A binder for this site on a MerR family transcriptional regulator from Rhodobacterales has to cover a chemically mixed surface. Aliphatic and aromatic side chains on the target's helices lie among arginines, with loops of largely polar and charged residues alongside. Burying nonpolar surface is generally favorable, whereas taking water away from a charged group is costly unless a partner replaces it. Every structure, contact and verdict on binding here comes from calculation, and none from experiment.

The target sequence is: MTDDKTRVRLSFKEMCARFEVTPRTLRYYEYIELLRPEKEGRARWYGPRELARMTLILRGRRFGFSLEEIRQWLLIYEKEGTEAQMRRWLELADRQIIALEQQKRNLEDTIAELRRLRDETATTLPGTTLPGRD

The starting design, a minibinder of 90 residues, is: DPLSFSVPFFILQFEMFKEKLSAYQAVKKGGGSGDEKRALEIMRELEKELQKAMKAELKGDDDDDDNSKSERKIRKLFKKLEKILDKLLQ

Modelled complex:
């Protein structure tokens, strides 16, 4: 049921622009039932519920959760009490924080290695003069 | 705190309570009770606060003090609503 006076709603195009996702991604989220926009003819409209879900989907993806993990968490939020939702969220978050910290260390190591190789390569180039070359 | 305030979480929680109240109304035996009227009033106030918060988030107007005050008000309203719905659904 749509309330025209006060409700926030985005069109399909506005969703893609606002959340910086491709139309293919947005259609895929509808296909797997992560989002259920209101349809008016061929137009799709996204109200507060769908905006909230999209925000949480993208947050979960940014944190590295799979779409199925995000789906299950959203289901718990809609079915279970707040404590169950919070406990599940803490479990997912704790595991992911450990994984992200390891990825951070790996990335830092990779950057350091690439910089070393870049500097070595630069010293071997003919006619190249680099500050601090010794 | 990046996870302590979340308008999207509140909107989903509001939808859950709306469904619970609708289910109660579909099976209730009597007319509107005082508790039902109070629940409806809280639902209207929550909707107003959540629409305001969503509009601010869509505009990118992020004032941490305003967000903290809004979050506390919304959380208090949800607690009141939960207690009333628990009574109605016994």
């Amino acid at each position: 049921m749509t309330d025209d006076k006060t409700r926030v709603r985005l069109s399909f195009k506005e969703m893609c622009a606002r959340f910086e996702v491709t139309p293919r991604t947005l259609r895929y989220y509808e296909y797997i039932e992560l989002l259920r926009p209101e349809k008016e003819g061929r137009a799709r409209w996204y109200g507060p519920r769908e905006l909230a879900r999209m925000t949480l989907i993208l947050r979960g993806r940014r944190f590295g959760f799979s779409l199925e993990e995000i789906r299950q968490w959203l289901l718990i939020y809609e079915k279970e009490g707040t404590e169950a939702q919070m406990r599940r969220w803490l479990e997912l978050a704790d595991r992911q924080i450990i994984a992200l910290e390891q990825q951070k260390r790996n990335l830092e190591d990779t950057i350091a290695e690439l910089r070393r190789l870049r500097d070595e390569t630069a010293t071997t180039l003919p006619g190249t003069t680099l500050p601090g070359r010794d | 705190d990046p996870l302590s305030f979340s308008v999207p979480f509140f909107i989903l929680q509001f939808e859950m309570f709306k469904e619970k109240l609708s289910a109660y109304q579909a099976v209730k035996k009597g007319g509107g009770s005082g508790d039902e009227k109070r629940a409806l009033e809280i639902m209207r106030e929550l909707e107003k606060e959540l629409q305001k918060a969503m509009k601010a988030e869509l505009k990118g107007d992020d004032d941490d003090d305003d967000n903290s005050k809004s979050e506390r008000k919304i959380r208090k309203l949800f607690k009141k609503l939960e207690k009333i719905l628990d009574k109605l659904l016994q």

The binder's first helix lies against target P48, A52, T55, L56, W73 and Y77, while its second helix meets target V8, R18 and L51. In each round a script makes one or more substitutions in the binder, and the result is compared with the parent sequence, meaning the best design up to that point.

Round 1 makes L12F in the first helix, where leucine rests against target A52, R53 and Y77. The predicted effect is negative, and leucine stays. The model cannot place this variant with confidence, so there are no new contacts to interpret, though a rigid ring may fit this space less well than leucine.

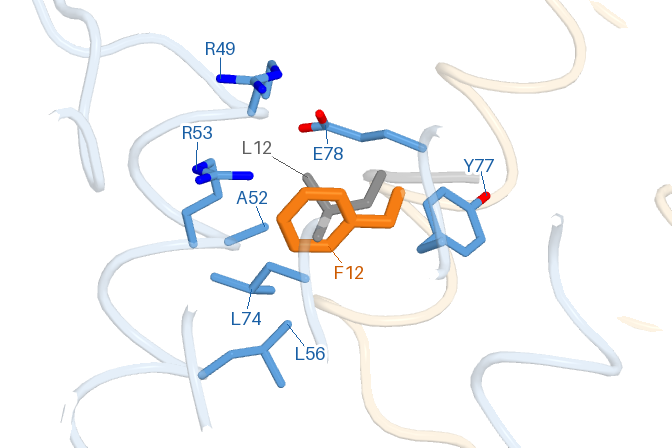
L12F is shown with the old side chain in gray, the new one in orange, and target residues including A52, R53 and Y77 in blue. The close-ups each come from a single predicted structure, whose polar contacts are dashed; only those that persist from model to model count as bonds in the text.

Round 2 tests P8A, replacing a first-helix proline that touches target A52, T55 and L56. This is predicted to improve binding greatly, and the variant becomes the parent sequence. Alanine keeps target A52 and T55. Elsewhere, binder L3 gains target L51 and binder F5 gains target L56 and R59, while binder Q13 and M54 lose target Y77 and L51, respectively. Alanine is small and supplies the backbone amide hydrogen that proline lacks, so it plausibly lets the helix settle better against the target.

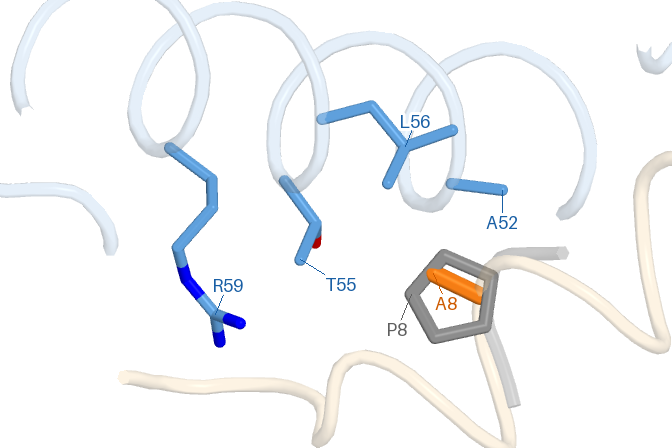
P8A is shown beside target A52, T55, L56 and R59.

Round 3 pairs M16N with L58F. In the first helix, M16 lies along target E78, K79 and E80; in the second, L58 contacts target R18 and hydrogen-bonds to it through the backbone. By the model, the variant is less likely to bind and is set aside. N16 only grazes target Y77, F58 touches target V8, R18 and L51 without the hydrogen bond, and binder F5 loses target W73. Losing methionine's reach along the target loop may outweigh what the ring adds, but the two effects cannot be separated.

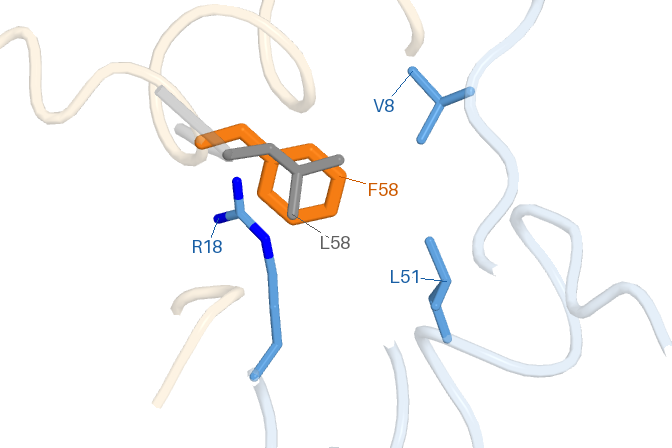
L58F is shown with target V8, R18 and L51.

Round 4 introduces L3F in the binder's opening loop, where leucine touches target L51. The predicted effect is strongly negative, so L3 is retained. Phenylalanine touches the same target residue, and the contacts do not explain the loss.

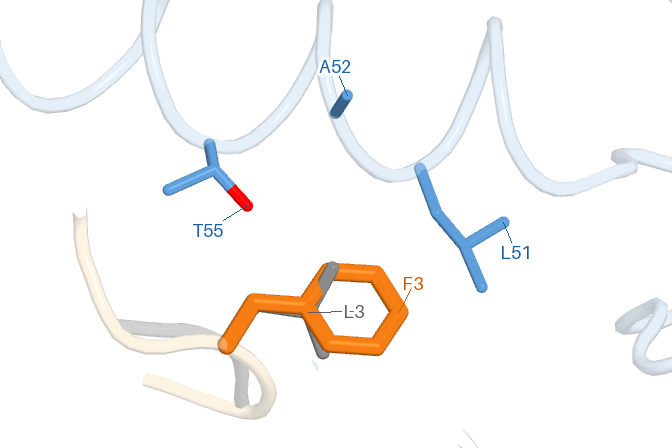
L3F is shown near target L51, A52 and T55.

Round 5 combines L21F in the first helix with K59N in the second; neither original residue has a lasting contact with the target. The pair is predicted to improve binding, and both enter the parent sequence. The new residues also stay off the target, although binder E19 now meets target K79 and binder E15 sits near the like charge of target E78. Any benefit is presumably indirect, perhaps through the binder's own packing, and cannot be assigned to either substitution.

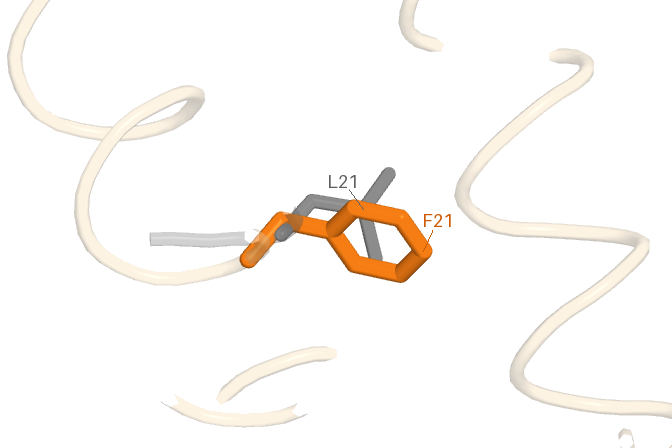
L21F is shown with no target residue close enough to be drawn.

Round 6 makes F5K and K20W in the first helix. F5 lies against target L56, R59 and W73, and K20 forms a salt bridge with target E80. The model finds the variant much less likely to bind, and it is discarded. No reliable bound arrangement emerges. Putting a positive charge beside target R59 and removing the partner of target E80 could each contribute.

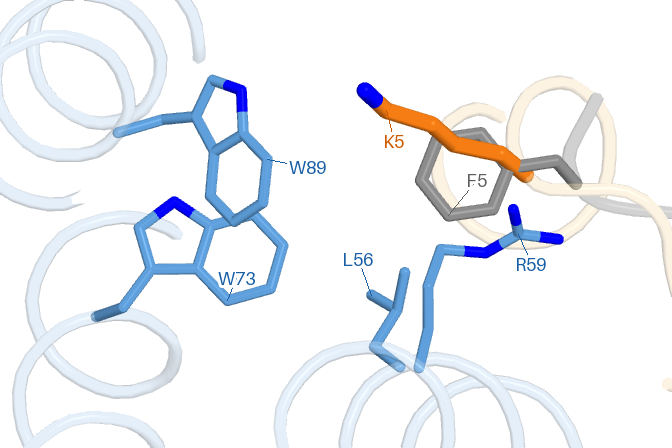
F5K is shown with target L56, R59, W73 and W89.

Round 7 brings together F9L, E15Q and L58N. On the first helix, F9 touches target L56 and Y77 and E15 touches target R49 and E78, while L58 on the second holds target R18. Binding is predicted to be severely impaired, and the parent sequence stands. The complex is too uncertain for its contacts to be read, though reduced nonpolar surface at binder positions 9 and 58 is one possible cause.

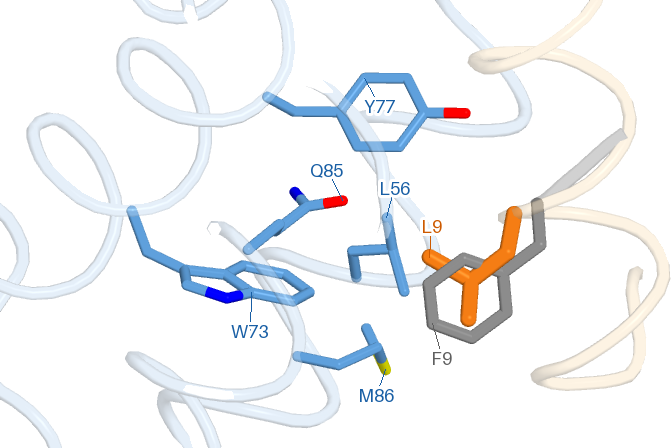
F9L is shown among target residues including L56, W73 and Y77.

Round 8 applies E19G, E47D and M54I. E19, in the first helix, forms a salt bridge with target K79; in the second helix, E47 pairs with target R7 and M54 rests on target V8 and P48. The predicted effect is positive, and all three are carried forward. G19 gives up its target contact, whereas D47 and I54 keep their predecessors' partners. Binder M43 gains target M1, and binder K55 stops packing against target T6. Shorter, less flexible side chains at 47 and 54 may make the same interactions at a lower entropic cost, although no single substitution can be credited.

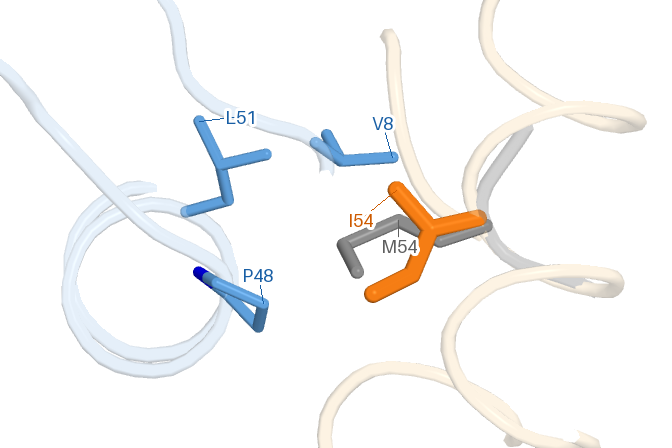
M54I is shown against target V8, P48 and L51.

Round 9 tries A8I, D47Y and L58I. A8 sits against target A52 and T55, D47 pairs with target R7, and L58 engages target R18. The result is far less likely to bind, by the model, and is not kept. I8 reaches target L56 as binder F9 loses it, Y47 merely brushes target M1, D4 and R7, and I58 touches target R18 without the backbone hydrogen bond. Like the earlier proline, isoleucine may take up too much room at position 8, but the missing polar interactions are equally plausible causes.

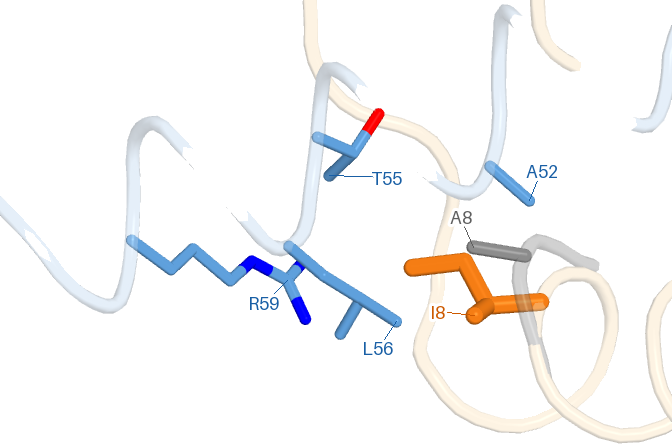
A8I is shown beside target A52, T55, L56 and R59.

In round 10, K20E reverses the charge of the lysine that pairs with target E80. This is predicted to impair binding greatly, so lysine remains. E20 finds no stable partner, and binder L12 and E15 both lose target E78, although binder D1 gains a salt bridge to target R62. Repulsion between the new glutamate and target E80 probably loosens this end of the helix.

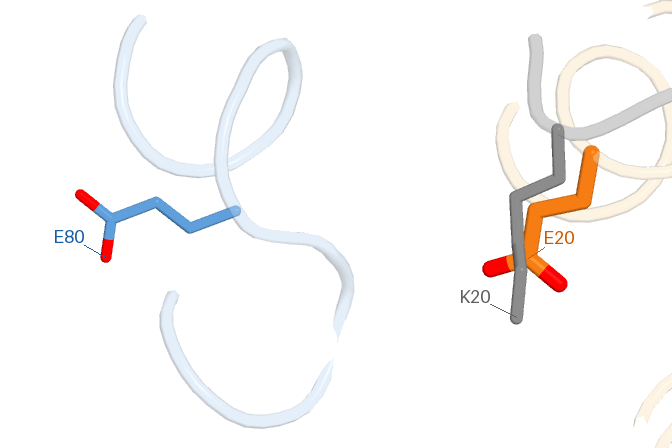
K20E is shown with target E80.

Round 11 returns to L12F, now with F14Y in the same helix. L12 at this stage touches target A52, Y77 and E78, and F14 touches target M1. The predicted effect is negative, and neither is adopted. F12 adds target R53, L56 and L74, but Y14 leaves the target and binder M16 loses its backbone hydrogen bond to target E78. Together with round 1, this suggests that a ring at position 12 disturbs the seating of the helix, even when it touches more of the target itself.

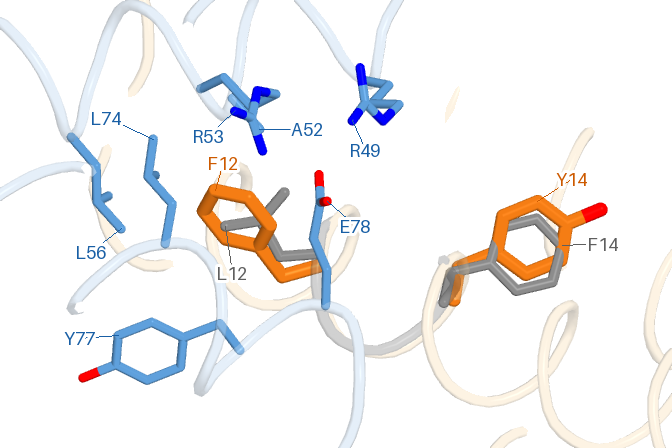
The L12F, F14Y variant is shown with target residues including A52, R53, L56, L74, Y77 and E78.

Round 12 makes P2V in the opening loop, where proline lies against target R18 and F19. Predicted binding is essentially unchanged, and the parent sequence keeps proline. Valine meets the same residues, which suggests that another compact nonpolar side chain can do this job.

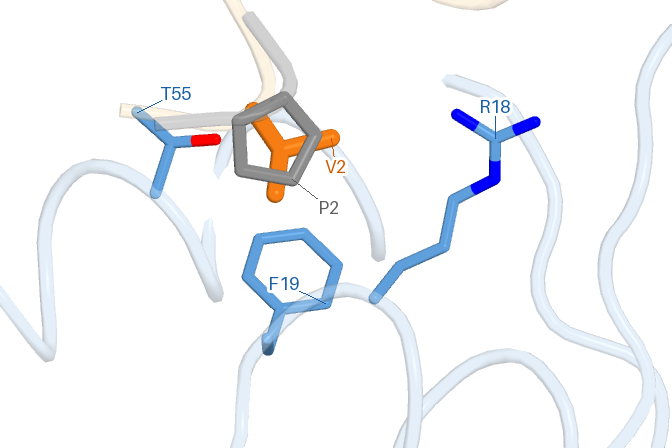
P2V is shown near target R18, F19 and T55.

Round 13 combines P2L, I11M and E15D. P2 touches target R18 and F19, the first-helix I11 touches target P48 and A52, and E15 touches target R49 and E78. The predicted effect is strongly negative, and all three are dropped. L2 keeps only target F19, M11 keeps isoleucine's partners, and D15 forms a salt bridge with target R49. Binder positions 12, 15 and 16 all lose target E78, which may cost more than the new ion pair returns.

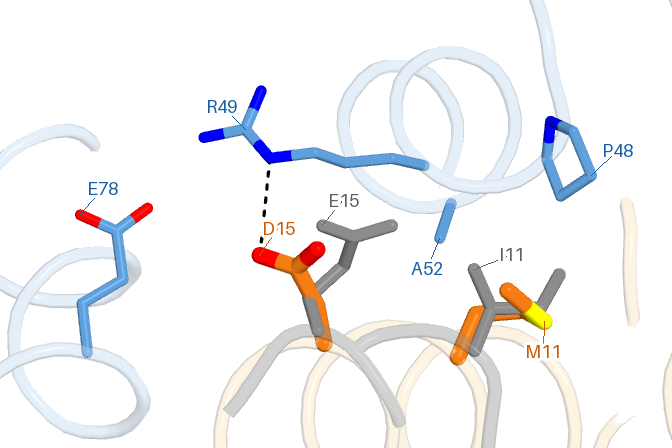
I11M and E15D are shown with target P48, R49, A52 and E78.

Round 14 introduces L12M, K20F and L58K. L12 contacts target A52, Y77 and E78, K20 pairs with target E80, and L58 lies against target R18. By the model, binding becomes much less likely, leaving the parent sequence in place. The binder's position on the target is uncertain. Loss of the lysine's salt bridge would fit round 10, and a new positive charge near target R18 may add to the penalty.

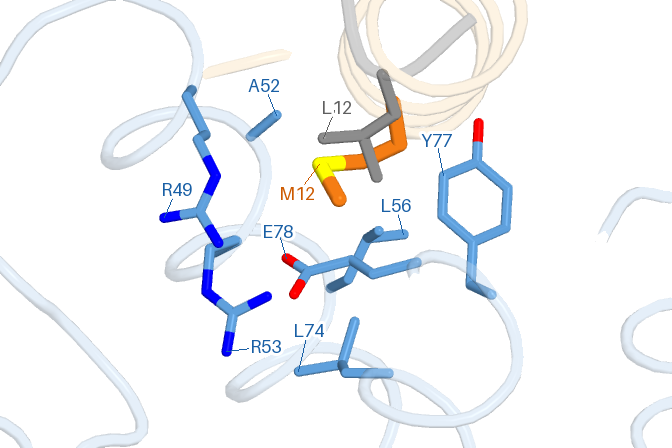
L12M is shown among target residues including A52, Y77 and E78.

Round 15 pairs F9M with E15D, altering the ring that touches target L56 and Y77 and the glutamate that touches target R49 and E78. The pair is predicted to impair binding and is not retained. M9 keeps target L56 but exchanges target Y77 for W73, while D15 again pairs with target R49. Binder L12 and M16 lose target E78, as in round 13. The shared aspartate may be responsible for that shift, though neither round tests it alone.

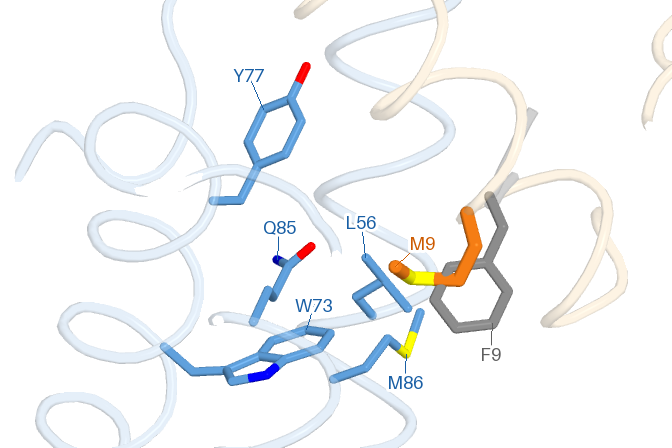
F9M is shown with target residues including L56, W73 and Y77.

Round 16 makes E15A, M16L and Q51H. E15 touches target R49 and E78, M16 follows target E78 through E80, and the second-helix Q51 contacts target R7 and hydrogen-bonds to the backbone of target V8. The predicted effect is large and negative, and the parent sequence is unchanged. H51 keeps that hydrogen bond and adds one to target R7, but A15 loses contact, L16 touches only target G81, and binder K20 loses its salt bridge. Release of the target's E78 to E80 segment probably outweighs any gain on the second helix.

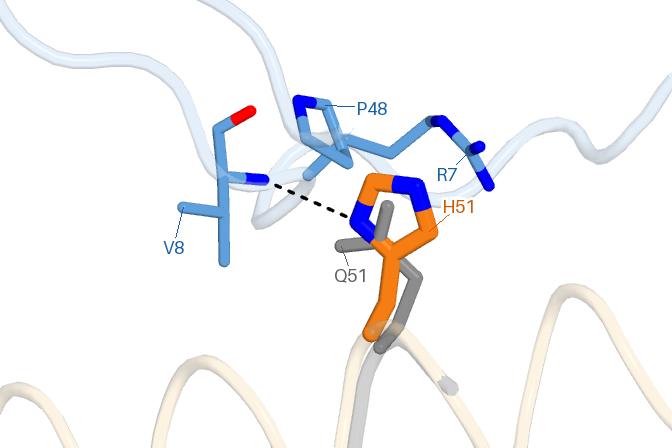
Q51H is shown beside target R7, V8 and P48.

Round 17 tests D47T alone, replacing the aspartate paired with target R7. The variant is far less likely to bind, by the model, so aspartate stays. Threonine makes no lasting target contact, and on the other helix binder E15 loses target E78 while binder M16 loses its backbone hydrogen bond. Since glutamate and aspartate both form the salt bridge and neither tyrosine nor threonine can, negative charge appears to be what matters here.

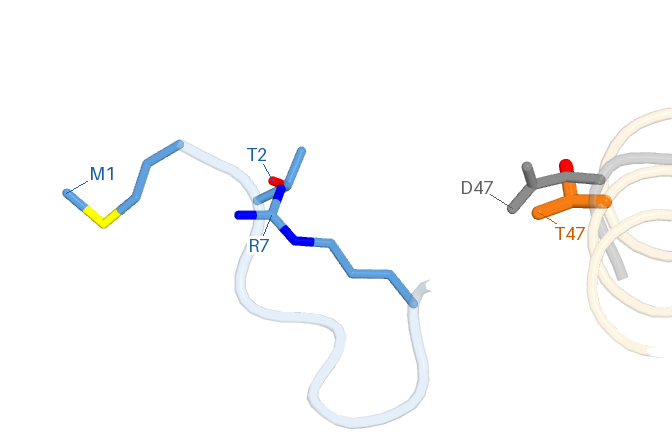
D47T is shown with target M1, T2 and R7.

Round 18 introduces M43R in the second helix, where methionine rests on target M1. This is predicted to impair binding, and methionine is kept. Arginine fails to hold the contact, binder F9 shifts from target Y77 to W73, and binder L12 loses target E78. New contacts elsewhere, including binder F5 with target W89, apparently do not compensate. A charged side chain is probably a poorer partner for the target's nonpolar methionine.

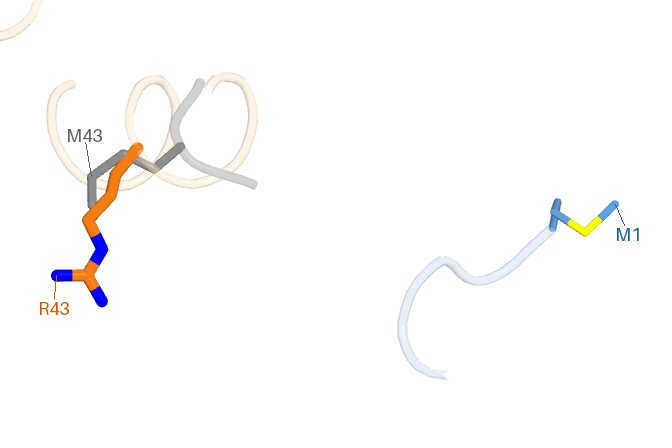
M43R is shown beside target M1.

Round 19 combines F5N and L58M. F5 now lies on target T55, L56 and R59, and L58 engages target R18. The predicted effect is strongly negative, and neither substitution is kept. N5 hydrogen-bonds to target R59 but gives up target T55 and L56, while M58 preserves the interactions with target R18 and adds target L10. Binder M16 again loses its backbone hydrogen bond. The missing aromatic surface at position 5 is the likelier cause, consistent with round 6, although it is not isolated.

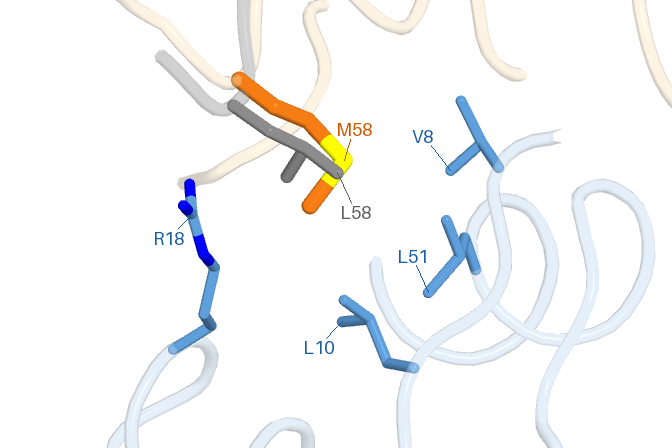
L58M is shown with target V8, L10, R18 and L51.

The best design overall is the one from round 8, carrying P8A, E19G, L21F, E47D, M54I and K59N. By the model it is far more likely to bind than the starting design, and its interface is predicted with confidence.

Its sequence is: DPLSFSVAFFILQFEMFKGKFSAYQAVKKGGGSGDEKRALEIMRELDKELQKAIKAELNGDDDDDDNSKSERKIRKLFKKLEKILDKLLQ

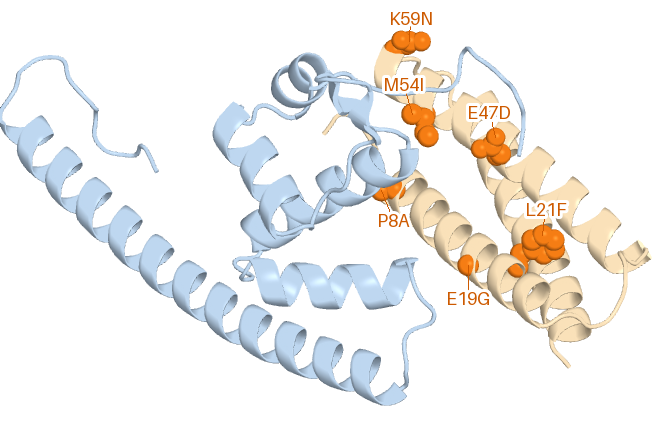
The whole final complex is shown with the target in pale blue, the binder in pale orange, and side chains that differ from the start as orange spheres.

The predictions favor a binder whose first helix lays a closely fitted nonpolar face across target P48, A52, T55, L56 and Y77. The clearest preferences are a small alanine at binder position 8, leucine over phenylalanine at 12, and the same choice at 3 in the preceding loop. Phenylalanines at 5 and 9 and isoleucine at 11 complete the face, although the evidence for them comes from combined substitutions. On the second helix, nonpolar side chains at 43, 54 and 58 meet target M1, V8 and R18, respectively, and binder Q51 hydrogen-bonds to the target backbone. Binder position 2 accepts either proline or valine.

Around this face, the predictions favor two charge pairs: lysine at binder position 20 for target E80, and an acidic residue at 47 for target R7. They also favor keeping binder E15 and M16 against target E78, since many less favorable variants lose contact there. The changes to avoid are removing or reversing those paired charges, adding bulk at binder positions 3, 8 and 12, and putting polar or charged side chains at 5 and 43. An added contact or hydrogen bond is not in itself a predicted gain, particularly when neighboring residues lose their hold on the target.